How does a small helical protein grip a surface that mixes exposed backbone, hydrophobic side chains and charges of both signs? That is the problem posed by this largely helical site on a transcriptional repressor from Bacillota.

The target sequence is: MLKDRVKAKLEEESYRLTPQRSAVLDVLIANSDDHLSAEEIYNHTKELHSEIGLATVYRNLELLEKLGIVHRFDYGDGQSRYELRLGSEHEHYHHHLICKQCGFIGEFHSDLLEEIEQRIAQESGFQVTDHCLRFFGICAECQKKAKEKETQEKPNT

The starting design, a 73-residue minibinder, is: SGRERRIRKRIAELRTNIAELEDYLAMNRRRLAEALGRAMTDANRANIARLRFQIRVTIAEIAEHTVELRALQ

Predicted structure:
């Protein structure tokens, strides 16, 4: 399903699904809920196609990003991560929830900024076509653990 | 023969890969030059490091493909 949609997108833009590109795509599909780095993608891809080079992986990821098939984002210094995208503009509201305590990365899909985007267009003339927010905080699991620890640490009065 | 056809196919693949990697290398060298001219924020430092690494591995991969291409010819 996902692979067929991506293949159709590549062919629409006059690209072919080469064996090397297919292997990179297969890794992205198999890990669609993860945020893999290029080096992690390369290591998985080598298991499928041992002759692939890291530079070829980077080049293919850049092509897939250019075509809107993948999305690249950075976690601070030097760690670009990649995830598979389905390519709908109305489904591009893709936000990351980053837990400062355990590093959990959640996702949230909603248009959070519709009114603000309208104001940007009115005041600047800039056409907003998408937004992607990163929220830093404490996930539900870390909040739950902290509450349980506070309860367990108190001896009787 | 089947062996000859596989060799010709591999030669064509290597030539295509080398050409694409050379274009990619040139593009990243331009990007690196531009990044070196910008303010040295944490984001720019990360981008420069990424570009330098990509350039290094691209050069190595071109060299590996070139050696294989020569061996098949």

Nothing here has been measured at the bench; the structures and all changes in binding are computed.

At the start, the binder's first helix presents Glu20, Leu21, Tyr24 and Arg31 to the target, and its second presents Phe53, Gln54, Val57, Thr58 and Glu61. Each candidate is made from the running best, initially the starting design, and its substitutions are carried forward only if it ranks higher.

Q: Suppose E61R is introduced into the binder's second helix. What happens to binding?

A: It is predicted to weaken greatly. Binder Glu61 lies against target Gly53 and Ala55 and hydrogen-bonds to the backbone of Leu54, Ala55 and Thr56, as well as the Thr56 side chain. With arginine, no reliable bound structure emerges. A carboxylate can accept hydrogen bonds from backbone amides, a job that a positively charged donor presumably cannot take over.

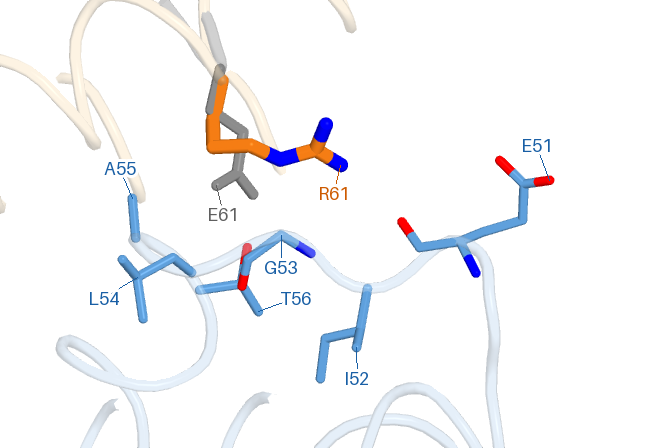
E61R is overlaid on the earlier design's pose near target Gly53 to Thr56, with the old side chain gray, the new one orange and target residues blue. In every panel, a dashed line is a polar contact in that particular model; the description keeps to bonds found in a majority of the models.

Q: Is a candidate with E20M, in the first helix, predicted to bind less well than the running best?

A: No, comparable binding is predicted. Binder Glu20 rests against target Arg59 and forms a salt bridge with it. Methionine keeps the packing without the charge, so its nonpolar contact may offset the lost bridge.

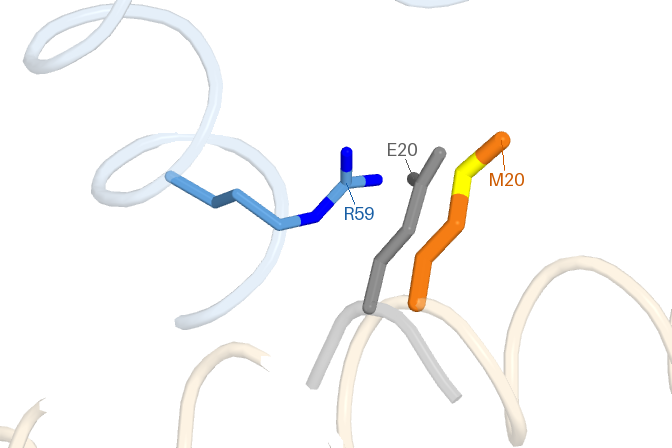
E20M is shown with target Arg59.

Q: Would you expect E64R, in the second helix, to help the binder engage the target?

A: No, predicted engagement seems unaffected. Binder Glu64 has no lasting contact, and arginine only grazes Gly53 in a target loop, which suggests a position at the fringe of the interface.

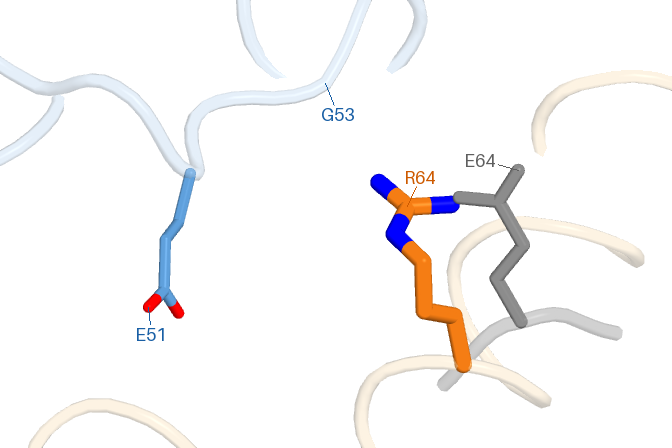
E64R is shown with target Glu51 and Gly53.

Q: Where does a candidate with both L21V and A46R stand relative to the running best?

A: Level with it, by prediction. Leu21, in the binder's first helix, sits against target Ala55, whereas the shorter valine just brushes Thr56 and Arg59. Position 46, in the second helix, makes no persistent contact as either residue. Binder Glu68 also comes near the like charge of target Glu51. Neither substitution is kept.

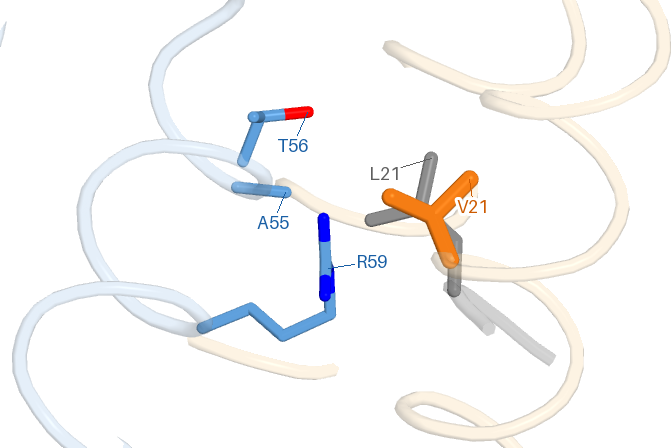
L21V is shown with target Ala55, Thr56 and Arg59.

Q: Suppose N17Q in the first helix and V57I in the second are introduced together. What happens to binding?

A: It is predicted to improve, and both enter the running best. Binder Val57 touches only target Ala55, while isoleucine, one carbon larger, also reaches Leu54 and Tyr58. Binder Asn17 skims target Gln20 and Arg59, and glutamine skims only Gln20. Elsewhere, binder Gln54 eases off target Tyr58, and binder Glu68 approaches target Glu51. Fuller hydrophobic packing is a plausible cause, though the two substitutions are not tested separately.

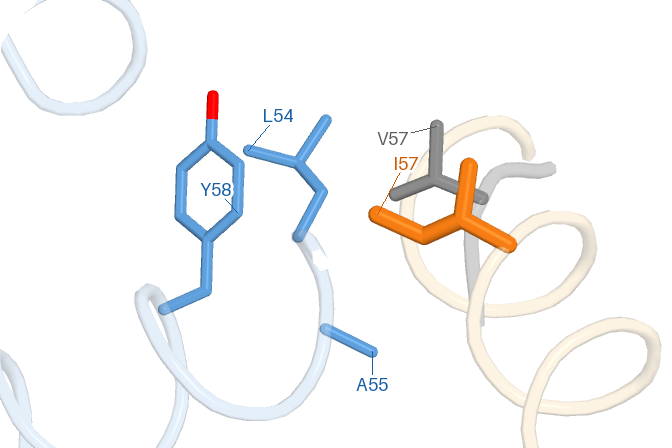
V57I is shown with target Leu54, Ala55 and Tyr58.

Q: Would the L21Y candidate be expected to bind less well than the running best?

A: Yes, far weaker binding is predicted. Binder Leu21 fits against the small target Ala55, but the tyrosine candidate cannot be placed with confidence. There may be too little room for a rigid ring.

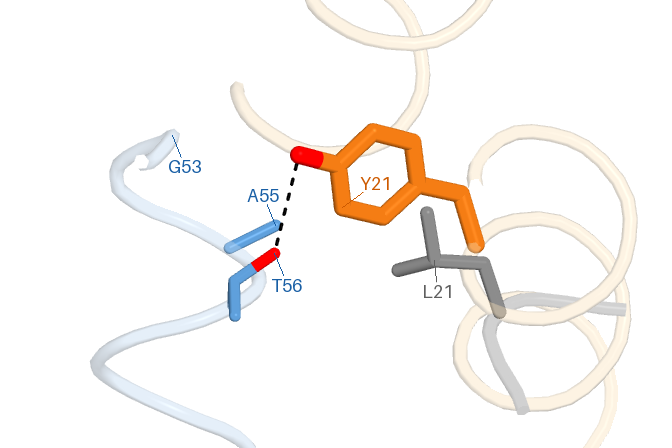
L21Y is shown with target Gly53, Ala55 and Thr56.

Q: Would you expect L21F to help the binder engage the target?

A: No, it is expected to hinder engagement severely. Leucine's contact with target Ala55 again gives way to an uncertain complex. Since phenylalanine lacks tyrosine's hydroxyl, aromatic bulk is the likelier trouble in both.

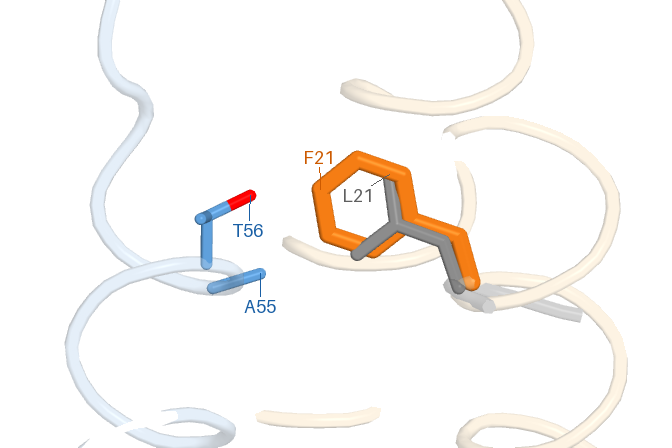
L21F is overlaid on the earlier design's pose beside target Ala55 and Thr56.

Q: Can you tell me where a candidate with Y24M and F53V stands against the running best?

A: Far behind in predicted binding. Binder Tyr24 lies against target Tyr58 and Arg59 and hydrogen-bonds to Glu62, while binder Phe53 contacts target Leu54. With a ring removed from each helix, no convincing bound arrangement remains, and the loss cannot be assigned to either substitution alone.

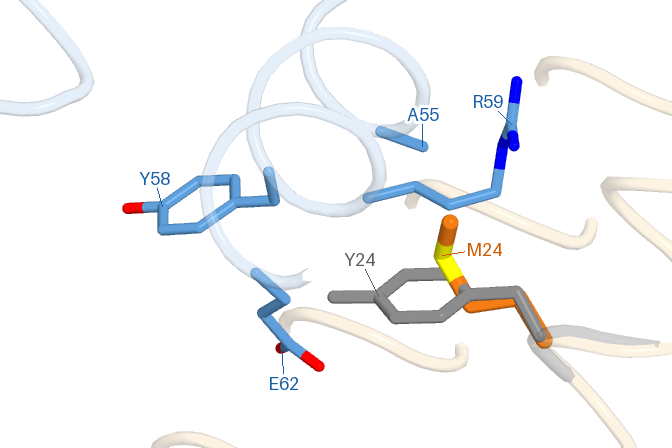
Y24M is overlaid on the earlier design's pose among target Ala55, Tyr58, Arg59 and Glu62.

Q: Suppose F53L is introduced by itself. What happens to binding?

A: It is predicted to weaken. Binder Phe53 reaches target Leu54, but leucine in its place holds no stable contact. Hydrophobic character alone seems insufficient here without the reach of the ring.

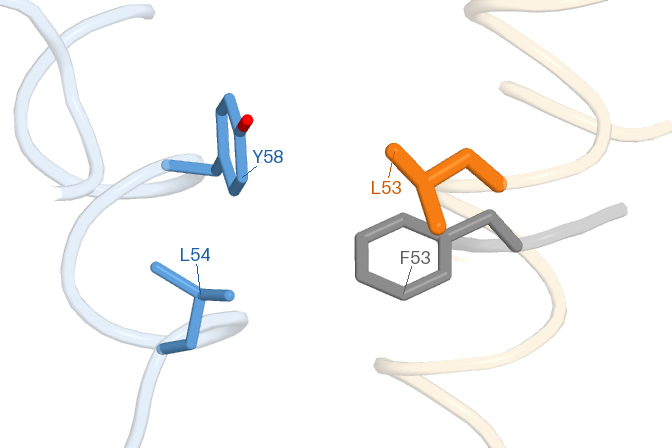
F53L is shown with target Leu54 and Tyr58.

Q: Is the E61Y candidate predicted to bind less well than the running best?

A: Yes, much weaker binding is expected. In the running best, binder Glu61 nestles against target Gly53 and Ala55, hydrogen-bonding to the Ala55 backbone and to Thr56. Tyrosine yields no dependable complex, probably because a bulky neutral ring cannot imitate a carboxylate's two acceptor oxygens.

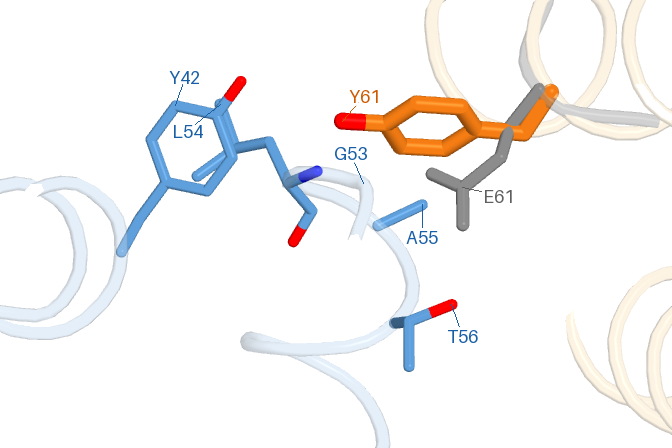
E61Y is overlaid on the earlier design's pose near target Tyr42 and Gly53 to Thr56.

Q: Would you expect Y24D to help the binder engage the target?

A: No, it is expected to hinder engagement greatly. Binder Tyr24 spans target Tyr58, Arg59 and Glu62, whereas the aspartate candidate finds no clear placement. Aspartate likely gives up the ring's packing surface and also puts a negative charge where Glu62 had a hydrogen-bond donor.

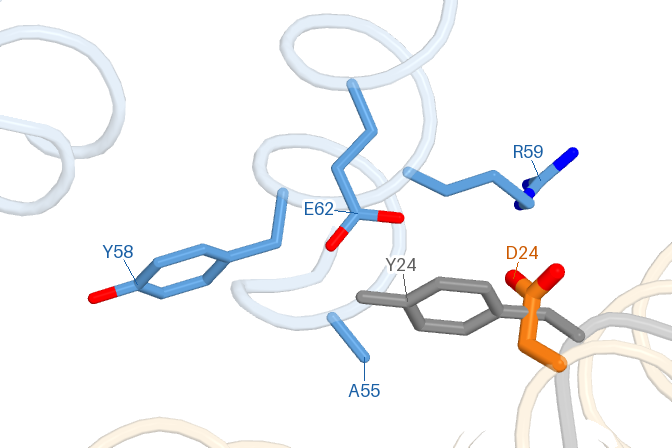
Y24D is shown with target Ala55, Tyr58, Arg59 and Glu62.

Q: Where does E61D stand relative to the running best?

A: Far behind, by prediction. Like glutamate, aspartate contacts target Gly53 and Ala55. It hydrogen-bonds to the backbone of Leu54 and Ala55 but loses the bond to Thr56, while binder Gln54 regains its packing against target Tyr58. Shorter reach may be the cause, although these modest contact changes do not fully explain so large a drop.

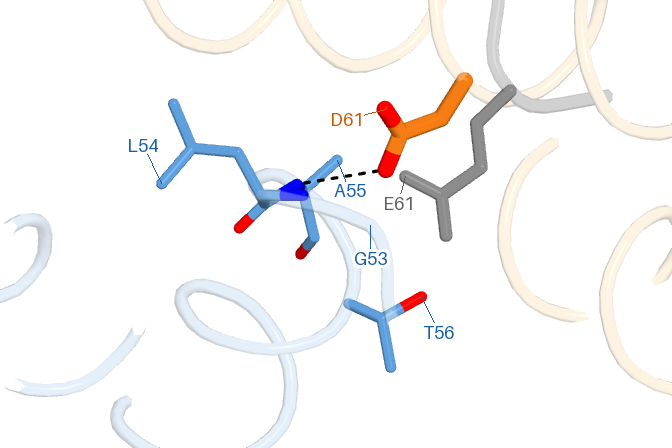
E61D is shown with target Gly53, Leu54, Ala55 and Thr56.

Q: Suppose T58Y is introduced into the second helix. What happens to binding?

A: It is predicted to weaken sharply. Binder Thr58 makes only glancing contact with target Ala55, yet tyrosine leaves the bound structure unresolved. A lightly touching residue may still occupy a space too tight for a ring.

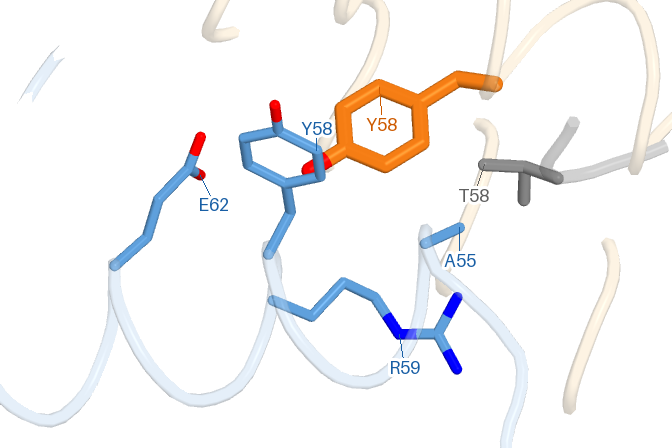
T58Y is shown with target Ala55, Tyr58, Arg59 and Glu62.

Q: Would a candidate with R31Q and F53L be expected to bind less well than the running best?

A: Yes, weaker binding is predicted. Arg31, in the binder's first helix, forms a salt bridge with target Glu62, which neutral glutamine hardly reaches. Binder residue 53 trades packing against target Leu54 for a faint touch on Tyr58, and binder Gln54 settles onto that tyrosine. F53L is already unfavorable alone, so the cost of losing the bridge is unclear.

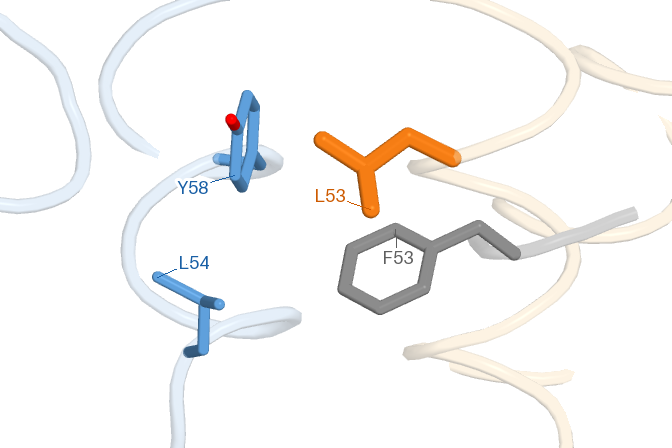
F53L is shown with target Leu54 and Tyr58.

Q: Would you expect E20D to help the binder engage the target?

A: Yes, it is expected to help, and it joins N17Q and V57I in the running best. Binder Asp20 keeps both the packing and the salt bridge that glutamate makes with target Arg59, so the contacts do not explain the gain. Perhaps the shorter side chain gives up less freedom on pairing.

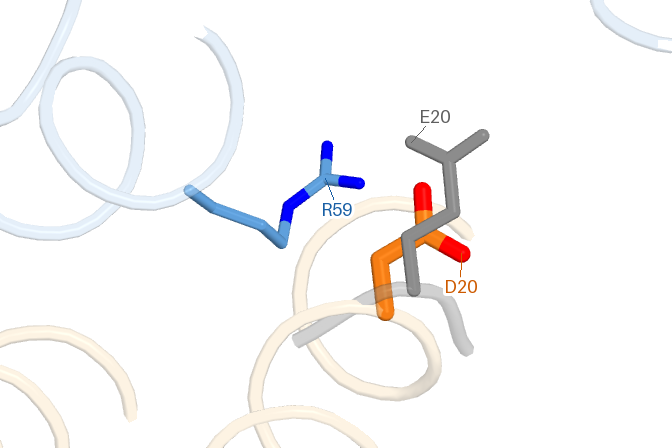
E20D is shown with target Arg59.

Q: Can you tell me where L21V, now on its own, stands against the running best?

A: About level in predicted binding, so leucine stays. Valine exchanges the packing against target Ala55 for a light touch on Thr56. Meanwhile binder Thr58 closes onto Ala55 and binder Glu61 gains a hydrogen bond to the Thr56 backbone, which may compensate.

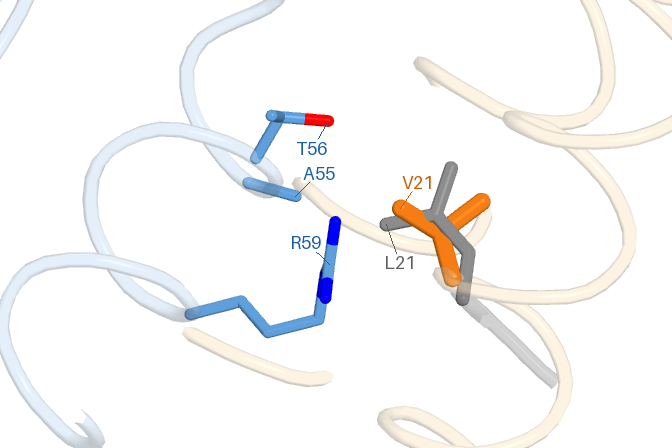
L21V is shown with target Ala55, Thr56 and Arg59.

Q: Suppose Q54L is introduced into the second helix. What happens to binding?

A: It is predicted to improve, and the substitution is kept. Binder Gln54 scarcely meets target Tyr58, whereas leucine packs against it, and binder Glu61 adds a hydrogen bond to the backbone of target Thr56. A nonpolar side chain probably suits the aromatic ring better than an amide does.

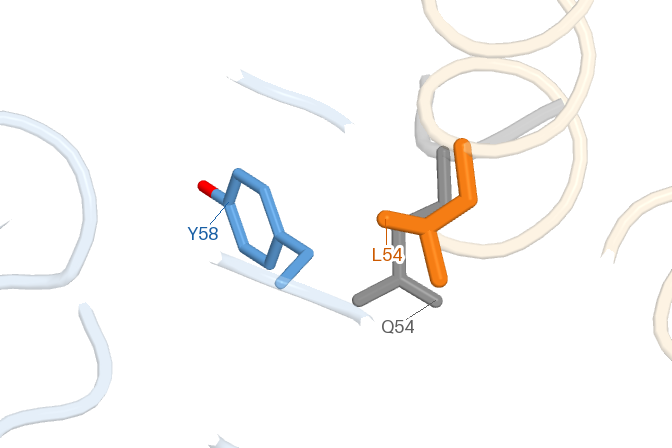
Q54L is shown with target Tyr58.

The best design overall carries N17Q, E20D, Q54L and V57I. It ranks far above the start in predicted binding, and its interface is modelled with confidence.

Its sequence is: SGRERRIRKRIAELRTQIADLEDYLAMNRRRLAEALGRAMTDANRANIARLRFLIRITIAEIAEHTVELRALQ

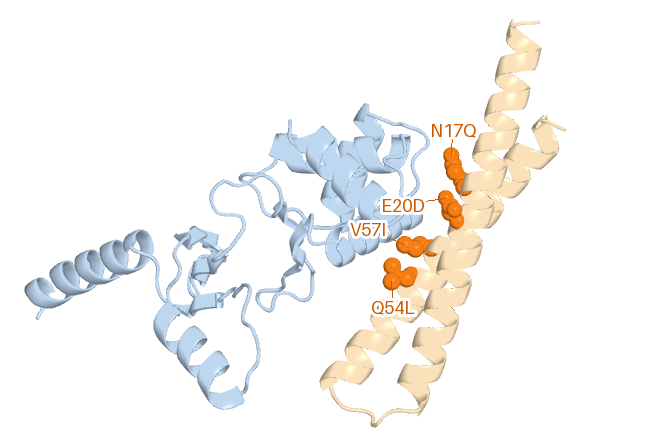
The whole final complex is shown with the target pale blue, the binder pale orange and the side chains that differ from the start as orange spheres.

The predictions favor a binder that offers glutamate at position 61 to the backbone of target Leu54, Ala55 and Thr56 and to the Thr56 side chain. Both charge and length appear to matter, since arginine, tyrosine and even aspartate fare far worse. Beside it they favor a hydrophobic cluster of binder Phe53, Leu54 and Ile57. All three meet target Tyr58 in the final model, and Ile57, which arrives together with Gln17, also covers target Leu54 and Ala55.

On the first helix, they favor Tyr24, which lies against target Arg59 and hydrogen-bonds to Glu62, and Asp20, which pairs with Arg59. Binder Arg31 and Arg10 form salt bridges with target Glu62 and Glu51, respectively, though their separate worth is untested. Binder position 21 suits an aliphatic residue such as leucine or valine. The changes to avoid in the binder, by these predictions, are aromatic rings at 21, tyrosine at 58, smaller side chains in place of the rings at 24 and 53, and replacement of Glu61.